A tyrosine on a loop near the N terminus of the target, a DUF2442 domain-containing protein from Synergistales, lies against the leucines of an 84-residue minibinder's helix. Beside that helix, the binder's first strand pairs with a target strand and with the target's C-terminal loop. All structures and binding effects described here are a model's predictions, not measurements.

Target sequence: MNMQTRYFRSGKALPEYRLDIRMATGAHIEFDFASRLNTMRFGVLKDEKLFATAFTDGESLLFGKDGPAKVSISATDFMDLVLVDKTGDFPGA

Starting binder: PRLRLVSEYVFVIRARDDRGRPFDVSIVARIYQDVDDPYRFFHTVNVRPTVPLSPSVLTLLRDLALLARLLAEKKIRRALRALQ

Structure prediction before any mutation:
């Protein structure tokens, strides 16, 4: 039987645009989101009220609790956020 | 098979150990294309902590390796769609 895939156990907003992330296995990551807010996709998170609504459904980190989330960050999107270097001419990269 | 390196991604993540102490983990994901078959791709993931291995560090390394693999597979699927 396939188990339901879950990557995140919790994601909580901290002051100064930091995220306190617990992985499903218990591992603890603290991520500084502040330097990532200067994009069209994530610029809306400069609103501290929205940032403070951080949570997870297990597969994504989410912001906005009234109806559909306003920002959704999948596990692979999260890896893109922690990218520090990339090389190559891969199409669609 | 003969392989060509087409992408390399380097990630650094700040994590905390069982005692709350911060440490960094470096991850390198590489994507290769078969020289003789442009529709065949392969990937590798290497994860290196900056601290000695412990059960909690090993758990984190497994989580990060999984996420790096999922990203590499997503990039490969996008490349395959572009080739049609």
């Amino acid at each position: 039987m396939n188990m339901q895939t879950r990557y995140f156990r919790s994601g909580k907003a901290l002051p100064e645009y930091r995220l306190d992330i617990r992985m499903a296995t218990g591992a603890h990551i603290e991520f500084d989101f502040a330097s990532r807010l200067n994009t069209m996709r994530f610029g809306v998170l400069k609103d501290e009220k929205l940032f403070a609504t951080a949570f997870t459904d297990g597969e994504s980190l989410l912001f906005g609790k009234d109806g559909p989330a306003k920002v959704s960050i999948s596990a692979t999107d999260f890896m893109d956020l922690v990218l520090v270097d990339k090389t190559g001419d891969f199409p669609g990269a | 098979p003969r392989l060509r390196l087409v992408s390399e991604y380097v990630f650094v993540i700040r994590a905390r150990d069982d005692r709350g102490r911060p440490f960094d983990v470096s991850i390198v994901a590489r994507i290769y294309q078969d020289v003789d078959d442009p529709y065949r791709f392969f990937h590798t993931v290497n994860v290196r902590p900056t601290v000695p291995l412990s059960p909690s560090v090993l758990t984190l390394l497994r989580d990060l390796a999984l996420l790096a693999r999922l990203l590499a597979e997503k990039k490969i699927r996008r490349a395959l769609r572009a080739l049609q």

Each mutant is compared with the parent sequence, meaning the best design so far.

When R16Y is modeled, the complex is strongly destabilized. Binder Arg16, on the first strand, pairs its backbone with target His28 and forms a salt bridge with target Glu30, despite the like charge of target Arg18 nearby. Tyrosine cannot make that salt bridge, but the mutant has no reliable placement, so the cause remains uncertain.

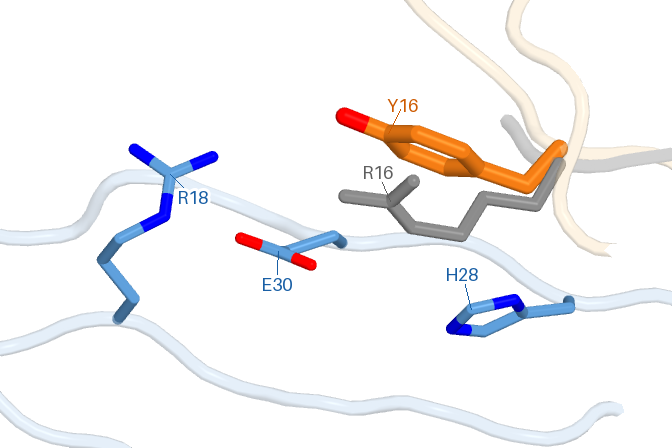
R16Y near target Arg18, His28 and Glu30, with the old side chain gray, the new one orange and target residues blue. These views use one predicted model apiece and draw its polar contacts as dashes; some don't hold up in repeat predictions, and the text doesn't count them.

Owing to L60F, the predicted complex weakens greatly. Leu60, on the binder helix, rests against target Ala27 and Ile29. With phenylalanine the binder no longer docks convincingly, which suggests too little room for a ring against this target strand.

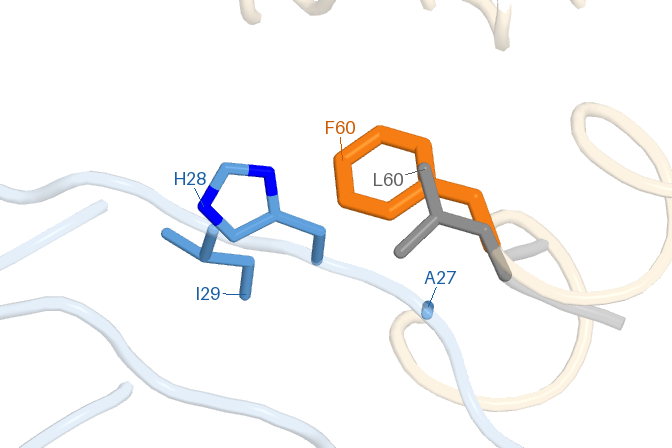
L60F beside target Ala27, His28 and Ile29.

Introduced into the parent sequence, D63S produces a large loss in predicted binding. Asp63, on the binder helix, touches target Met23 and hydrogen bonds to target Thr25. The mutant's position is uncertain; serine may be too short to preserve these contacts.

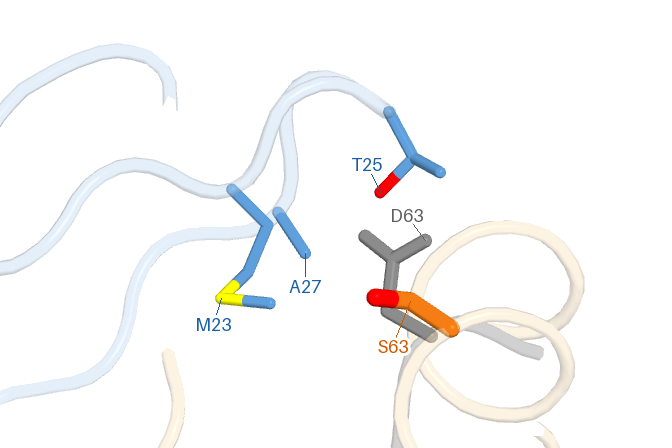
D63S with target Met23, Thr25 and Ala27.

The R16F mutant looks like an improvement in the model and becomes the parent sequence. Binder Phe16 keeps the backbone bond to target His28 and lies across His28, Ile29 and Glu30. Elsewhere, binder Ser7 gains a hydrogen bond to the backbone of target Thr87, while binder Leu60 loses target Ile29. Ring packing and relief of charge repulsion plausibly outweigh the lost salt bridge, although the contacts do not explain why tyrosine, only a hydroxyl larger, fares so differently.

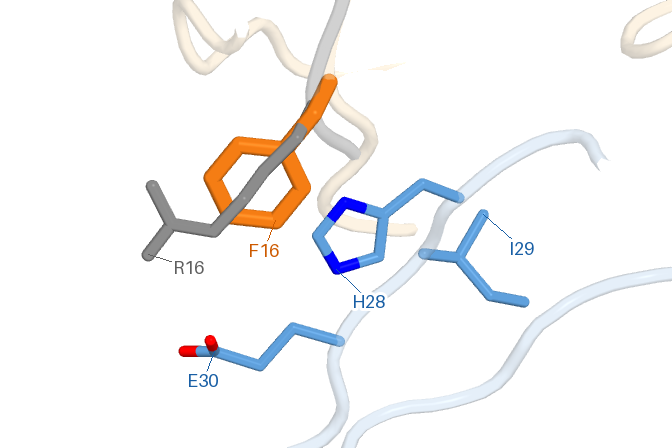
R16F beside target His28, Ile29 and Glu30.

For V6Q, the computed change in binding is a large decrease. Val6, early in the binder's first strand, lies against target Phe90 and makes backbone hydrogen bonds with Asp89 and Phe90. Glutamine holds no lasting contact, and the bond from binder Ser7 to target Thr87 also disappears. A flexible polar side chain may loosen this end of the strand.

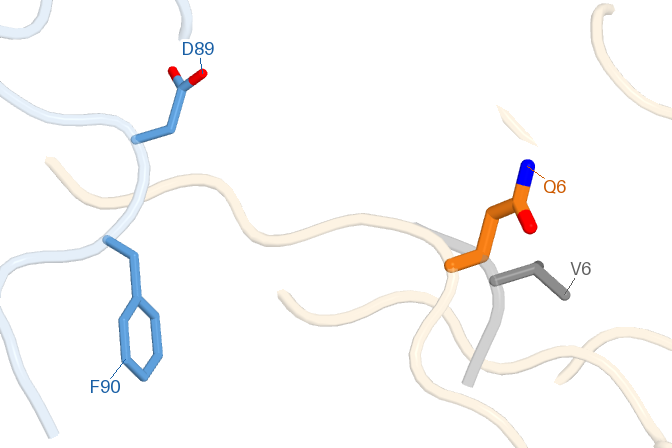
V6Q near target Asp89 and Phe90.

Modeling K74N sharply destabilizes the complex. Lys74, on the binder helix, touches target Thr76 and forms a salt bridge with target Asp77. The mutant cannot be placed with confidence, probably because asparagine has neither the reach nor the charge for that pairing.

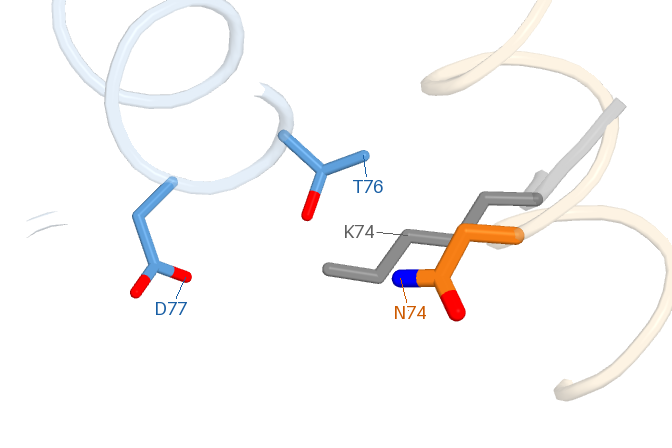
K74N with target Thr76 and Asp77.

With L60V, the predicted complex strengthens greatly, and this mutation joins R16F in the parent sequence. Binder Val60 touches target Ala27, just as leucine does. The contact changes lie farther away: binder Glu8 gains backbone hydrogen bonds to target Lys86 and Thr87, and binder Tyr9 meets target Asp85, while binder Val6 and Ser7 lose their hydrogen bonds to the same loop. The smaller side chain may let the whole binder settle differently.

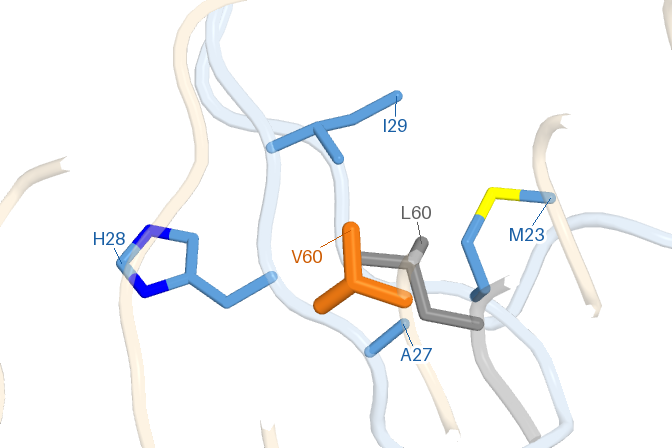
L60V among target Met23, Ala27, His28 and Ile29.

In this new parent sequence, V60I produces a loss in predicted binding. Isoleucine still touches target Ala27, but binder Glu8 and Tyr9 give up their new contacts, and binder Val6 again bonds to target Asp89. This partial return to the earlier arrangement fits a size preference, since leucine, isoleucine and phenylalanine are all larger than valine.

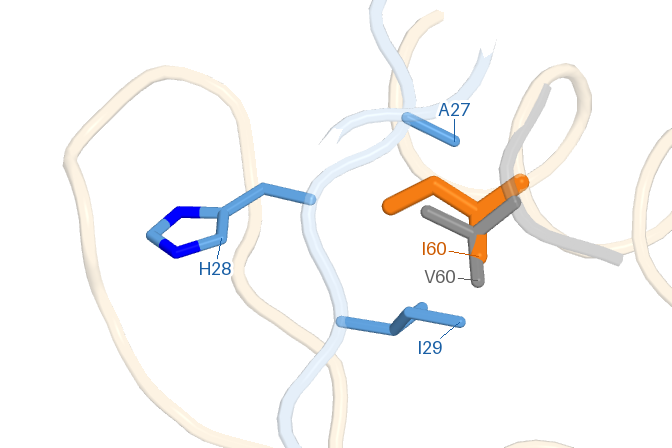
V60I beside target Ala27, His28 and Ile29.

The D63Y mutant looks like a long step backward in the model. Binder Asp63 fits against target Met23 and hydrogen bonds to Thr25, whereas tyrosine leaves no dependable bound arrangement. Taken with the serine result, this suggests that the site suits a compact carboxylate better than a hydroxyl on either a small or a large side chain.

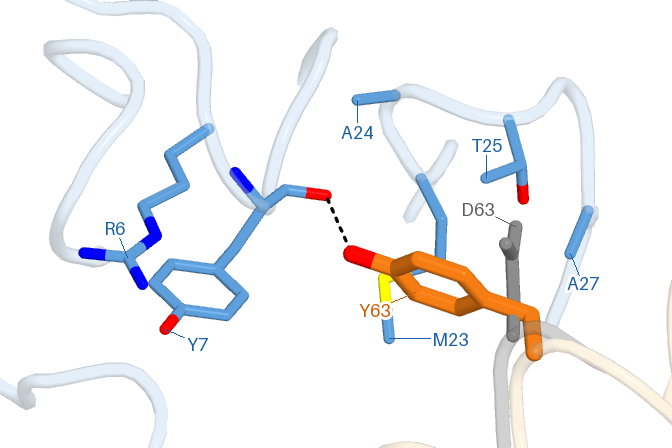
D63Y with target Arg6, Tyr7, Met23, Ala24, Thr25 and Ala27.

For Y9D, the computed change in binding is essentially none, and the parent sequence keeps tyrosine. On the binder's first strand, aspartate retains contact with target Leu83 but loses Asp85. Binder Glu8 loses its bonds to the target loop, while binder Val10 gains a backbone bond to target Asp85 and binder Ser7 reaches target Phe90. These exchanges may roughly cancel.

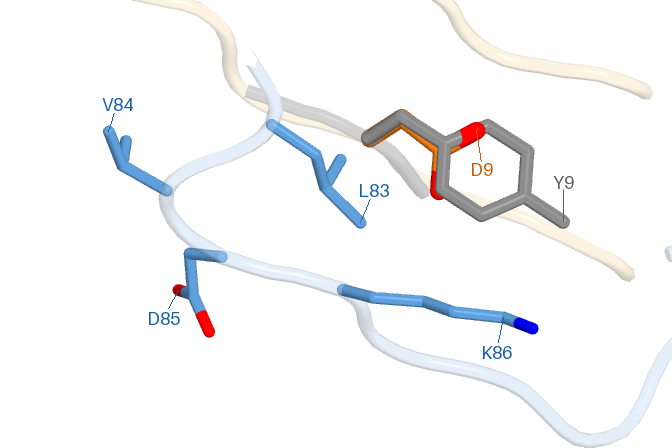
Y9D near target Leu83, Val84, Asp85 and Lys86.

When I27S is modeled, the complex is destabilized. Ile27, on the binder's second strand, only grazes target Met79, and serine makes no persistent target contact. Other contacts appear, including binder Ile13 with target Phe78, so the interface offers little explanation. The polar replacement may instead disturb the binder's own core.

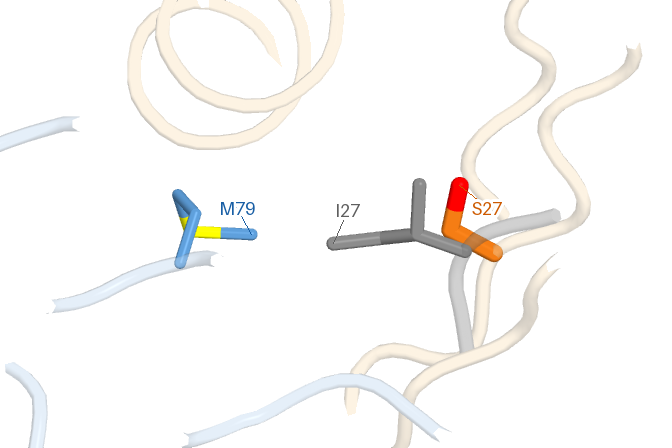
I27S near target Met79.

Owing to V10R, the predicted complex weakens severely. Val10, on the binder's first strand, pairs its backbone with target Val84 and rests against target Lys86. Arginine loses the backbone bond and scarcely reaches that lysine. Repulsion between the positive charges and the loss of a strand-favoring valine could both contribute.

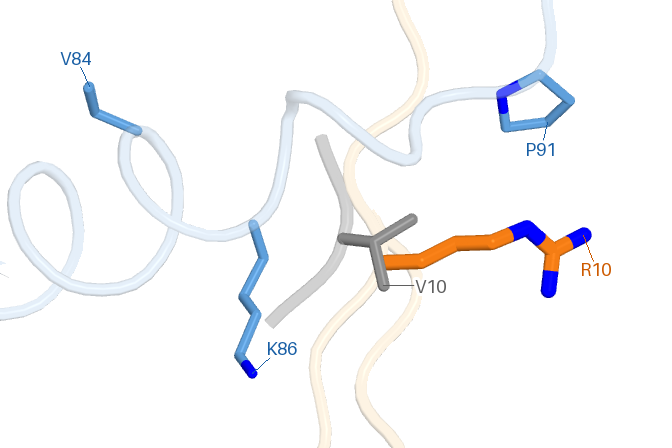
V10R with target Val84, Lys86 and Pro91.

Introduced into the parent sequence, F16H produces no clear change in predicted binding and is not carried forward. Binder His16 preserves the backbone bond and packing with target His28, though it loses target Glu30. A compact ring against the target histidine may be sufficient.

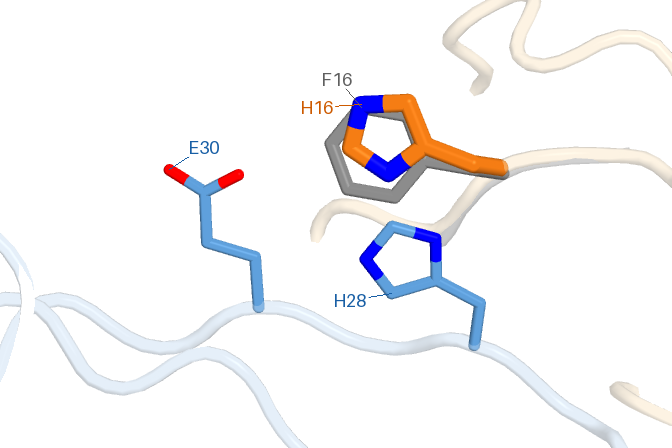
F16H beside target His28 and Glu30.

In the model, the Y9I mutant looks like a major setback. Binder Tyr9 lies against target Leu83 and Asp85, but isoleucine only brushes that loop. Hydrogen bonds from binder Val10 to target Val84 and from binder Glu8 to target Thr87 vanish, as does packing between binder Asp63 and target Met23. Since aspartate is tolerated here, the trouble may be isoleucine's branching next to the backbone more than the missing ring.

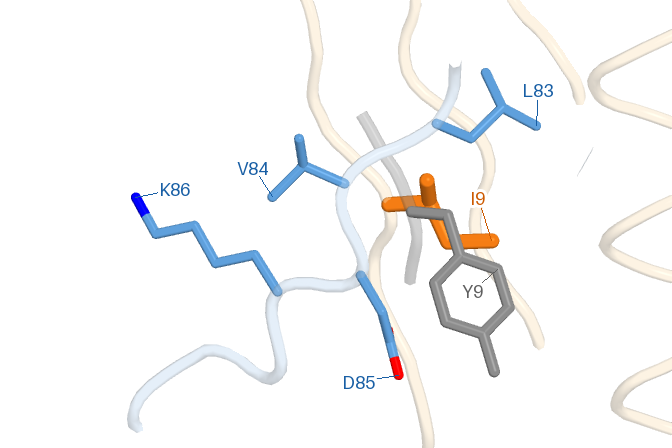
Y9I near target Leu83, Val84, Asp85 and Lys86.

For F11V, computed binding is about unchanged, and the parent sequence stands. Either side chain on the binder's first strand contacts target Val82 and Leu83, so a smaller hydrophobic group appears to serve this patch adequately.

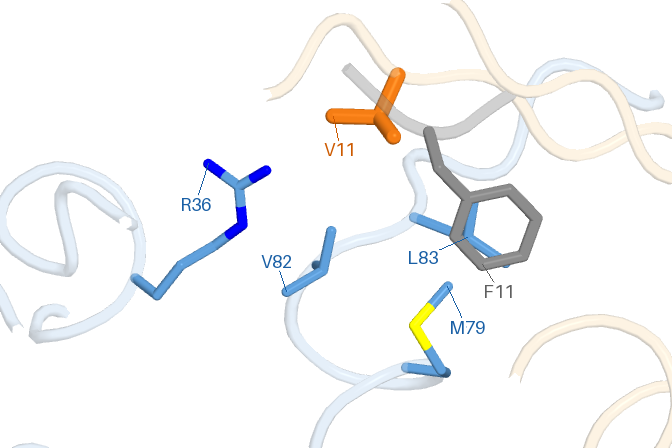
F11V among target Arg36, Met79, Val82 and Leu83.

Modeling I13Y greatly destabilizes the complex. Ile13, on the binder's first strand, lightly touches target Ile29, Glu30 and Val82, whereas tyrosine presses against target Ile29, Phe78, Met79 and Val82. Meanwhile, binder Leu67 trades target Tyr7 for Met23. The ring may act as a wedge that shifts the binder helix, gaining local contact at the expense of the overall fit.

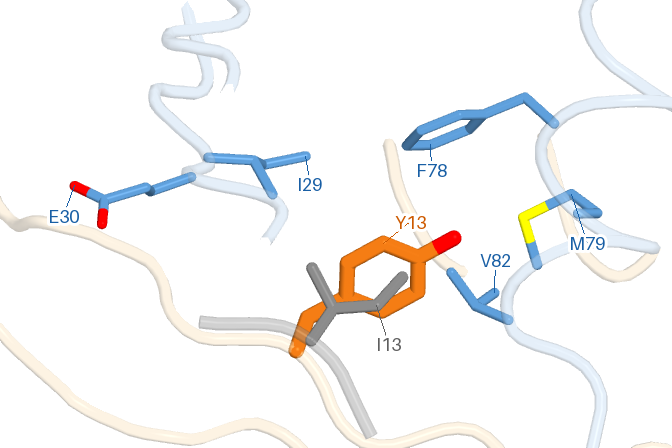
I13Y among target Ile29, Glu30, Phe78, Met79 and Val82.

The best design overall is R16F/L60V, which has a confidently modeled interface and is predicted to bind far better than the start.

Final binder: PRLRLVSEYVFVIRAFDDRGRPFDVSIVARIYQDVDDPYRFFHTVNVRPTVPLSPSVLTVLRDLALLARLLAEKKIRRALRALQ

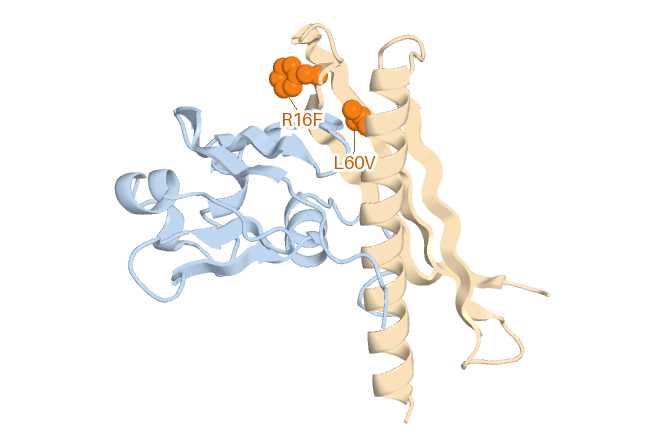
The whole final complex, with the target pale blue, the binder pale orange and the R16F/L60V side chains as orange spheres.

The predictions favor a binder that holds this target with a strand and a helix together. Along the strand, binder Glu8, Val10, Arg14 and Phe16 pair their backbones with target Lys86, Val84, Glu30 and His28, respectively. Binder position 16 does best with phenylalanine or histidine, position 9 accepts tyrosine or aspartate, and position 11 accepts phenylalanine or valine. Valines at 6 and 10 and isoleucines at 13 and 27 are worth retaining, even where their direct contact is light.

On the binder helix, the predictions favor a small hydrophobic valine at 60 against target Ala27, aspartate at 63 against target Thr25, and a positive lysine at 74 opposite target Asp77. Binder leucines 66, 67, 70 and 71 cover target Tyr7 and Met79, and binder Lys75 pairs with target Asp80, although no mutant tests these positions. The models disfavor extra bulk at binder positions 13 and 60, tyrosine at 16, isoleucine at 9, arginine at 10, polar replacements at 6 and 27, and removal of the charged side chains at 63 and 74.